# Side-chain swaps in a nanobody against an alanine-rich acyltransferase surface

A helical face rich in alanine and glycine offers few polar partners and little relief, so a binder has to cover it closely while coping with acidic residues at its edges. This was the problem posed by a site on 1-acyl-sn-glycerol-3-phosphate acyltransferase from Micrococcales. All structures and binding changes described here were computed, and none was measured.

Target sequence: MAARSRGQRVQPDDIYRWGPIWSRRVGWALDHLWWNTEVHGAANVPTTGPVIIASNHTGIVDGPVLHGALPRGSHVLVKQEFFDSKIGFLMTWAGQIPVDRASGRAALAVAKAMLDEGRVVGIFPEGTRGRGDVSEVRAGVAWLAVNTGAPVVPAACLGTRRSGDTRGYVPPPRAKLHVVLGEPIPMAMPDGATRRERMSHAMDAIGAGLAAHVATAVALTGVALPASASDPTTAGSGPDPVGPIDSVGLAPGEKGE

Starting nanobody (VHH): QVQLQESGGGLVQAGGSLRLSCVASGRPLSSDVMVWFRQAPGKERKFVAAIYREYTFYAESVKGRFTISRDNAKNTVHLQMNSLKPEDTAVYYCHSYDIDDEPHYWGKGTQVTVSS

Numbering runs sequentially along each chain and follows no antibody scheme. Residues numbered above 116 belong to the target, and all others mentioned belong to the binder. Each variant was built on and compared with the best design so far, called the reference.

## CDR2 and its neighbors on the helix

Tyr55→Ile, in CDR2, came out far behind in the prediction. The tyrosine had hydrogen-bonded to target Asp204 and lain against Asp204, Ala205 and Ala208, whereas the variant yielded no reliable complex. A short, branched side chain probably could not replace the ring's flat cover.

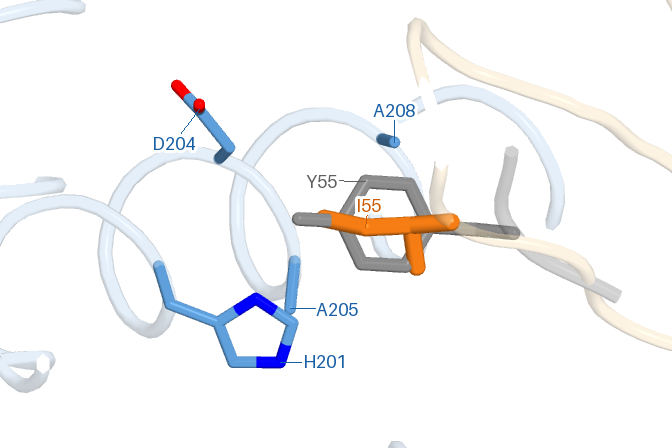
Tyr55→Ile near target His201, Asp204, Ala205 and Ala208, with the old side chain gray, the new one orange and target residues blue. Only one of the repeated predictions is pictured each time, with dashes for its possible hydrogen bonds; some don't hold up in repeat predictions, and the text doesn't count them.

Val33→Met (CDR1), Phe57→Trp (CDR2) and His95→Leu (CDR3) together underperformed heavily in silico. Val33 had rested on target Ala212 and Ala215, Phe57 on Pro186, Gly209 and Ala212, and His95 on Ala219. Added bulk may have crowded the helix, but the variant could not be placed with confidence and no single swap could be blamed.

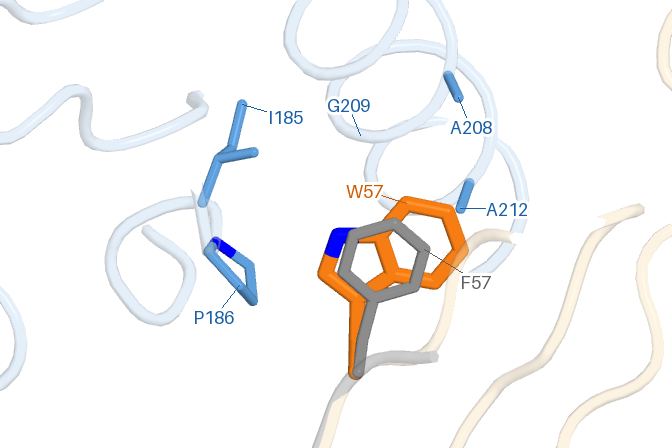
Phe57→Trp, laid onto the earlier pose, near target Pro186, Gly209 and Ala212.

Phe57→Val with Ile99→Tyr also fell far behind in the prediction. The pair removed the ring over target Gly209 and put a larger side chain where CDR3 had met Ala211. Either could have spoiled the fit, and no dependable pose emerged to distinguish them.

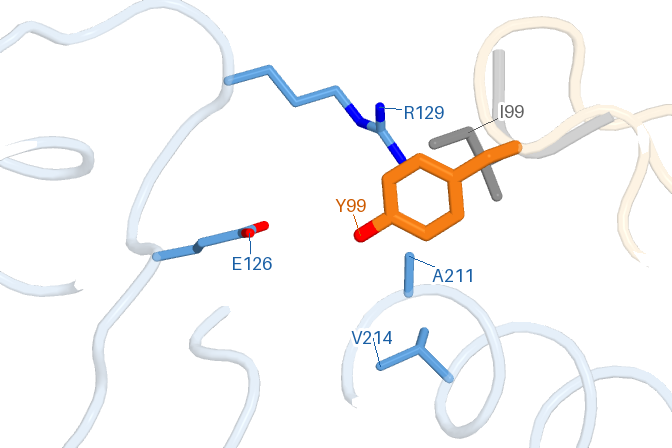
Ile99→Tyr, laid onto the earlier pose, near target Glu126, Arg129, Ala211 and Val214.

Combining Glu54→Val and Phe57→Ile produced a large predicted setback, again without a trustworthy complex. Removing Glu54 should have eased repulsion from target Asp204, but any benefit may have been outweighed by losing the ring at 57.

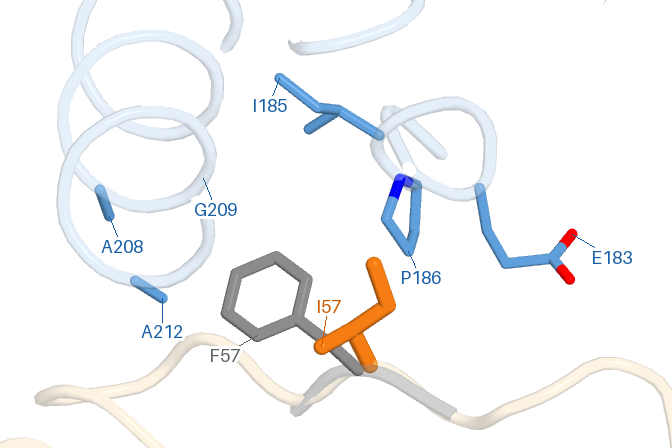
Phe57→Ile, laid onto the earlier pose, near target Pro186, Gly209 and Ala212.

Tyr52→Met, Tyr55→Phe and Tyr58→Phe, all in CDR2, underperformed badly in silico. Tyr52 had covered target Ala208 and Ala211, Tyr55 had bonded to Asp204, and Tyr58 had only grazed Glu183. The variant's placement was too uncertain to show whether the lost ring or the lost hydroxyls mattered more.

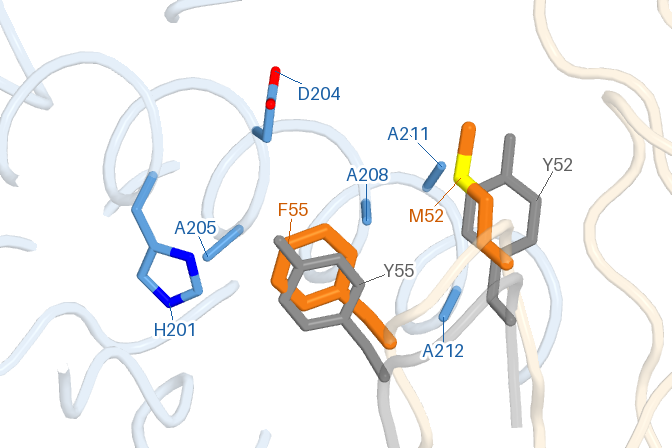
Tyr55→Phe and Tyr52→Met near target Asp204, Ala208 and Ala211.

## CDR3 and the Asp204 end of the site

Glu102→His, in CDR3, came out ahead in the prediction and became the reference. The pose shifted, but neither residue held a persistent target contact, so the contacts left the gain unexplained. Shedding a negative charge near an acidic target was one possible reason.

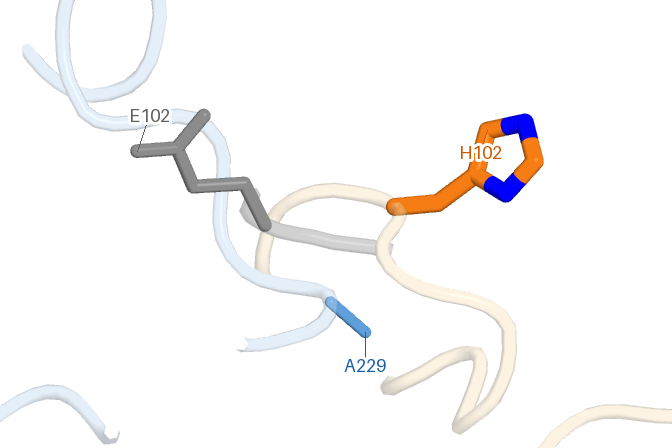
Glu102→His near target Ala229, with the old binder laid onto the new pose.

Glu54→Gly with Tyr55→Phe outperformed that reference in silico and replaced it. Gly54 made no lasting contact, ending the like-charge encounter with target Asp204. Phe55 gave up the hydrogen bond but kept the ring's packing and extended it to His201. As the binder shifted, framework Arg45 reached target Leu220 and Arg53 lost its salt bridge to Asp204. Charge relief and wider packing plausibly outweighed the lost polar bonds, although the two swaps were not separated.

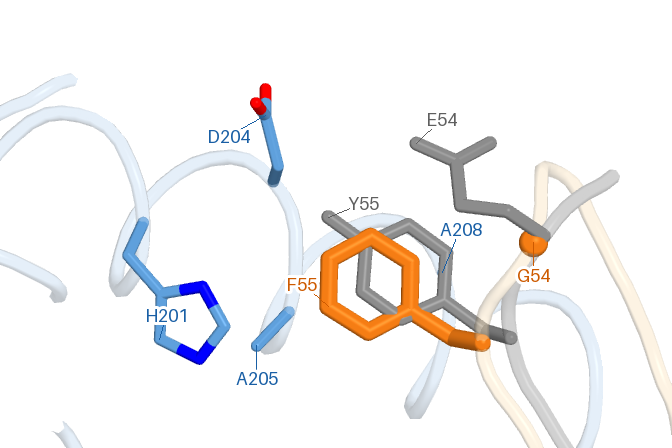
Tyr55→Phe and Glu54→Gly near target His201, Asp204, Ala205 and Ala208.

Ile99→Leu with His102→Gly came out far behind in the prediction. In the current reference, Ile99 lay against target Asp133, while His102 hydrogen-bonded to Asp133 and also touched Arg131, Leu225 and Ser228. Gly102 kept none of this, and Leu99 moved to Gly207 in an altered pose. A new salt bridge from binder Asp101 to Arg131 apparently did not make up for the missing histidine.

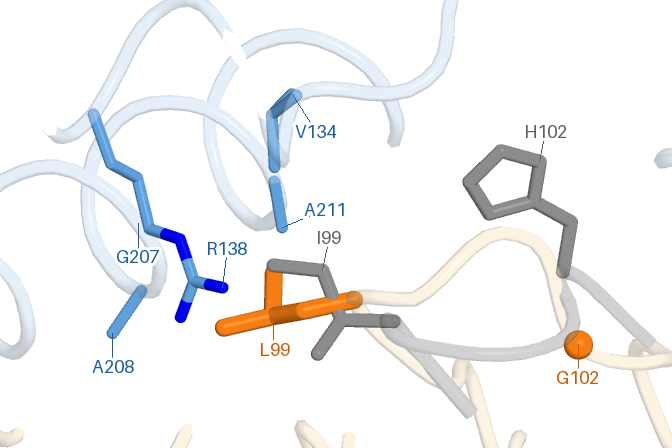
Ile99→Leu and His102→Gly near target Val134, Gly207 and Ala211, with the old binder laid onto the new pose.

## CDR1 and CDR3 along the helix

Val33→Leu alone underperformed in silico. Valine had spanned target Ala212 and Ala215, but leucine kept only Ala212 as the pose moved. The longer side chain seemed to fit this shallow spot less well.

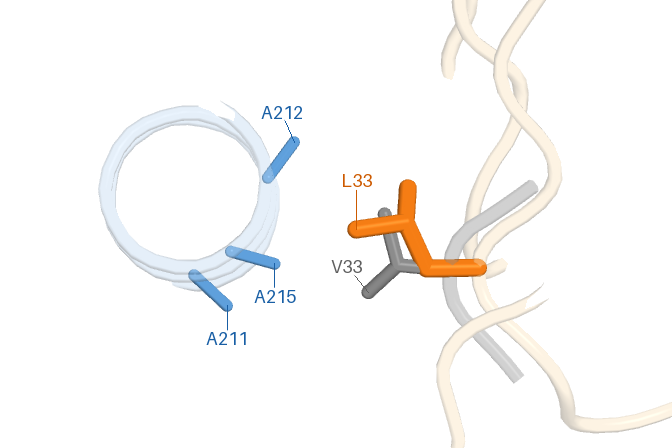
Val33→Leu near target Ala211, Ala212 and Ala215.

Ser31→Asn with Ile99→Leu finished about level in the prediction and was not kept. Position 31, in CDR1, had no stable contact either way. Leu99 met target Ala211 in place of Asp133 and binder Tyr97 gained Val218, a rearrangement that brought no net benefit.

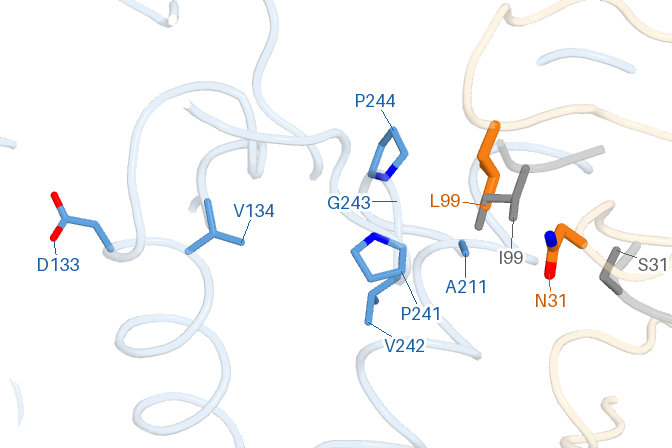
Ile99→Leu and Ser31→Asn, with target Asp133, Val134, Ala211 and Pro241 to Pro244.

Pro28→Asn, Ile99→Leu and His104→Gln together came out ahead in the prediction, giving a new reference. Leu99 again settled on target Ala211, and Tyr97 again reached Val218. Position 28, in CDR1, remained without steady contact, while Gln104, in CDR3, brushed Ala219 as well as Val218. The same Leu99 packing had just accompanied a tie, so the other swaps may have contributed, but their sparse contacts did not show how.

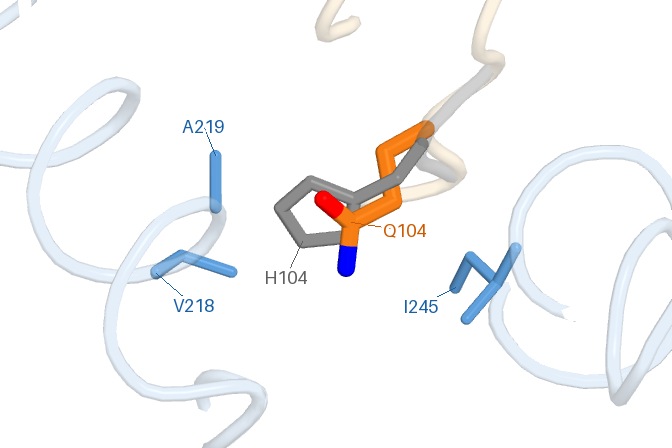
His104→Gln near target Val218, Ala219 and Ile245, with the old binder laid onto the new pose.

## The aromatic patch and its rim

Tyr58→Ser with Tyr105→His left the prediction essentially unchanged, and the reference stood. Position 58 only skimmed target Glu183 before and after, and position 105, in CDR3, had no regular partner. Both rings appeared dispensable.

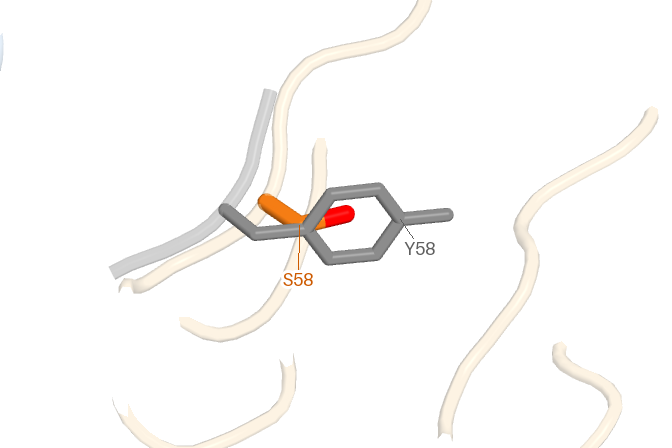
Tyr58→Ser, with no target residue close enough to be drawn.

Tyr52→Met, Ala59→Ile and His95→Val underperformed by a wide margin in silico. Met52 kept target Ala208 but lost Ala211, Val95 no longer held Ala219, and position 59 stayed marginal to Glu183. In the shifted pose Arg45 left Leu220, while Val33 gained Ala211 and Gln104 packed on Ala219. These new contacts seemingly failed to replace the cover given by the two rings.

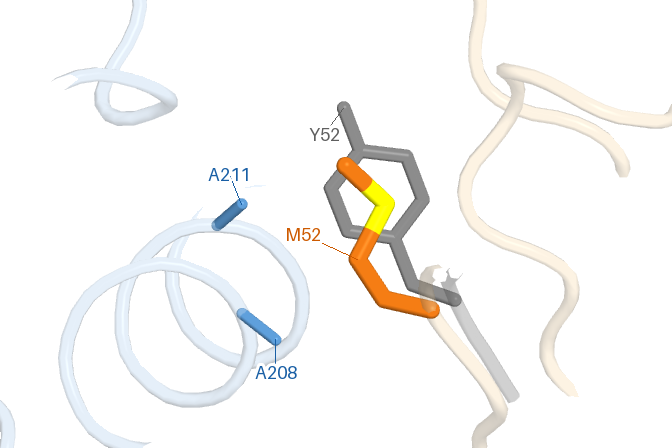
Tyr52→Met near target Ala208 and Ala211.

Phe57→Tyr with Tyr105→Glu came out behind in the prediction. Tyr57 added a hydrogen bond to the backbone of target Gly209 but lost Ala208, and the displaced binder lost the Arg45 contact with Leu220. Glu105 found no steady partner. Accommodating the hydroxyl may have cost more packing than its bond repaid.

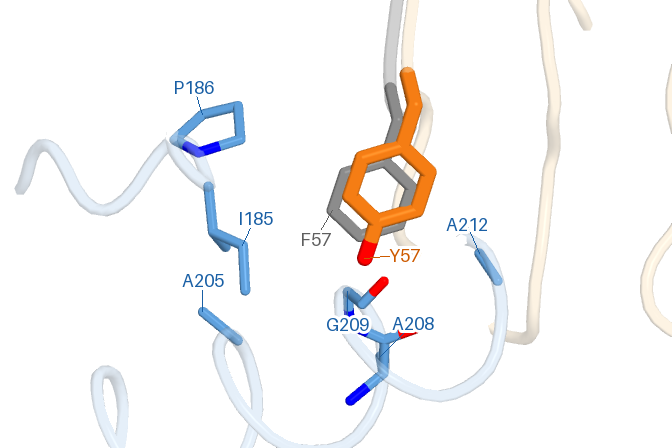
Phe57→Tyr near target Pro186, Ala208, Gly209 and Ala212.

Thr56→Gln with Tyr105→Glu performed on a par with the reference in silico and was not adopted. Gln56, in CDR2, lost a faint touch on target Pro186, and position 105 again stayed free. This tolerance of Glu105 pointed to Tyr57 as the likelier cause of the preceding loss.

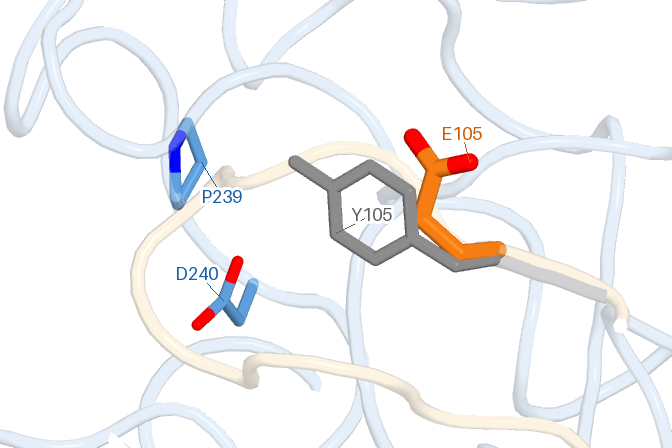
Tyr105→Glu near target Pro239 and Asp240.

Val33→Ile, Tyr52→Thr and Phe55→Tyr landed far behind in the prediction. The pose moved, with Ile33 adding target Ala211 and Thr52 losing it. Tyr55 packed on the same residues as phenylalanine without restoring the bond to Asp204. Loss of the ring at 52 was a plausible cause, since every variant lacking it had fared badly, though always alongside other swaps.

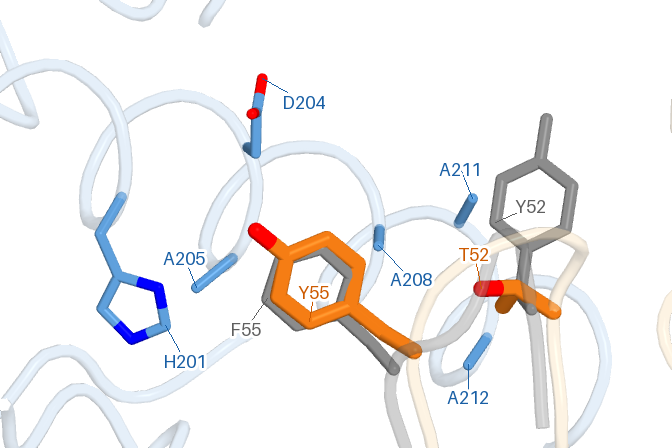
Phe55→Tyr and Tyr52→Thr near target His201, Asp204, Ala208 and Ala211.

Phe57→Trp on its own underperformed severely in silico. Tryptophan stayed on target Ala208, Gly209 and Ala212 but lost Pro186 as the binder shifted. The larger ring was probably a poor match for the space between loop and helix.

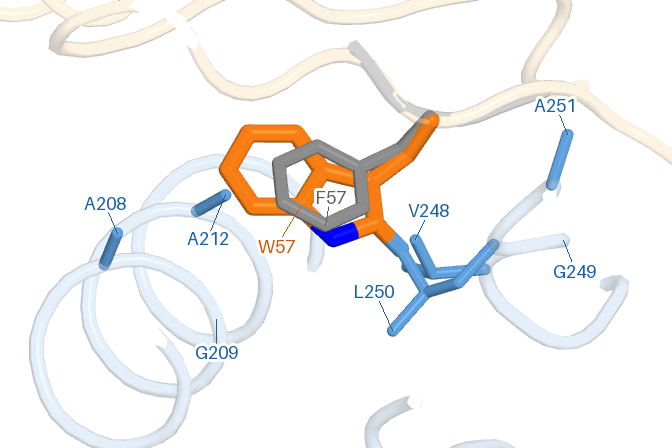
Phe57→Trp near target Ala208, Gly209, Ala212 and Leu250, with the old binder laid onto the new pose.

## What the target asked of a binder

The best design carried Pro28→Asn, Glu54→Gly, Tyr55→Phe, Ile99→Leu, Glu102→His and His104→Gln. It came out far ahead of the start in the prediction, with a confidently modelled interface.

Final nanobody: QVQLQESGGGLVQAGGSLRLSCVASGRNLSSDVMVWFRQAPGKERKFVAAIYRGFTFYAESVKGRFTISRDNAKNTVHLQMNSLKPEDTAVYYCHSYDLDDHPQYWGKGTQVTVSS

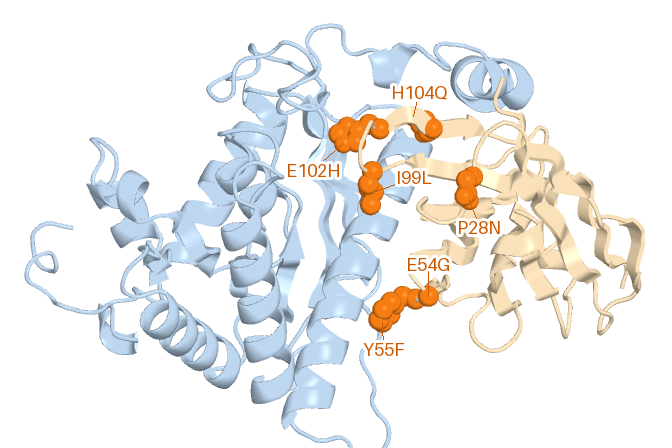
The whole final complex, with the target pale blue, the binder pale orange and side chains that differ from the start as orange spheres.

The predictions favored flat CDR2 rings over the target's small residues: Tyr52 on Ala208 and Ala211, Phe55 from His201 to Ala208, and Phe57 between Pro186 and the helix at Gly209. They also favored compact Val33 over Ala212 and Ala215, and His95 on Ala219. His102 was preferred to glutamate, and in the final model it packed on Leu225 and hydrogen-bonded to the Pro226 backbone.

Tyr97 and Leu99 extended the hydrophobic cover. Framework Phe37, Arg45, Phe47 and Trp106 covered the patch formed by target Thr216, Ala219 and Leu220, while Glu60 and Lys63 engaged Glu183, although none of these framework residues was varied. Positions 31, 56, 58 and 105 appeared tolerant.

The predictions argued against aliphatic replacements for the rings at 52, 55 and 57, extra bulk at 33 or 57, glycine at 102, and probably acidic side chains at 54 and 102. Close packing on this face generally seemed to count for more than an added hydrogen bond or salt bridge.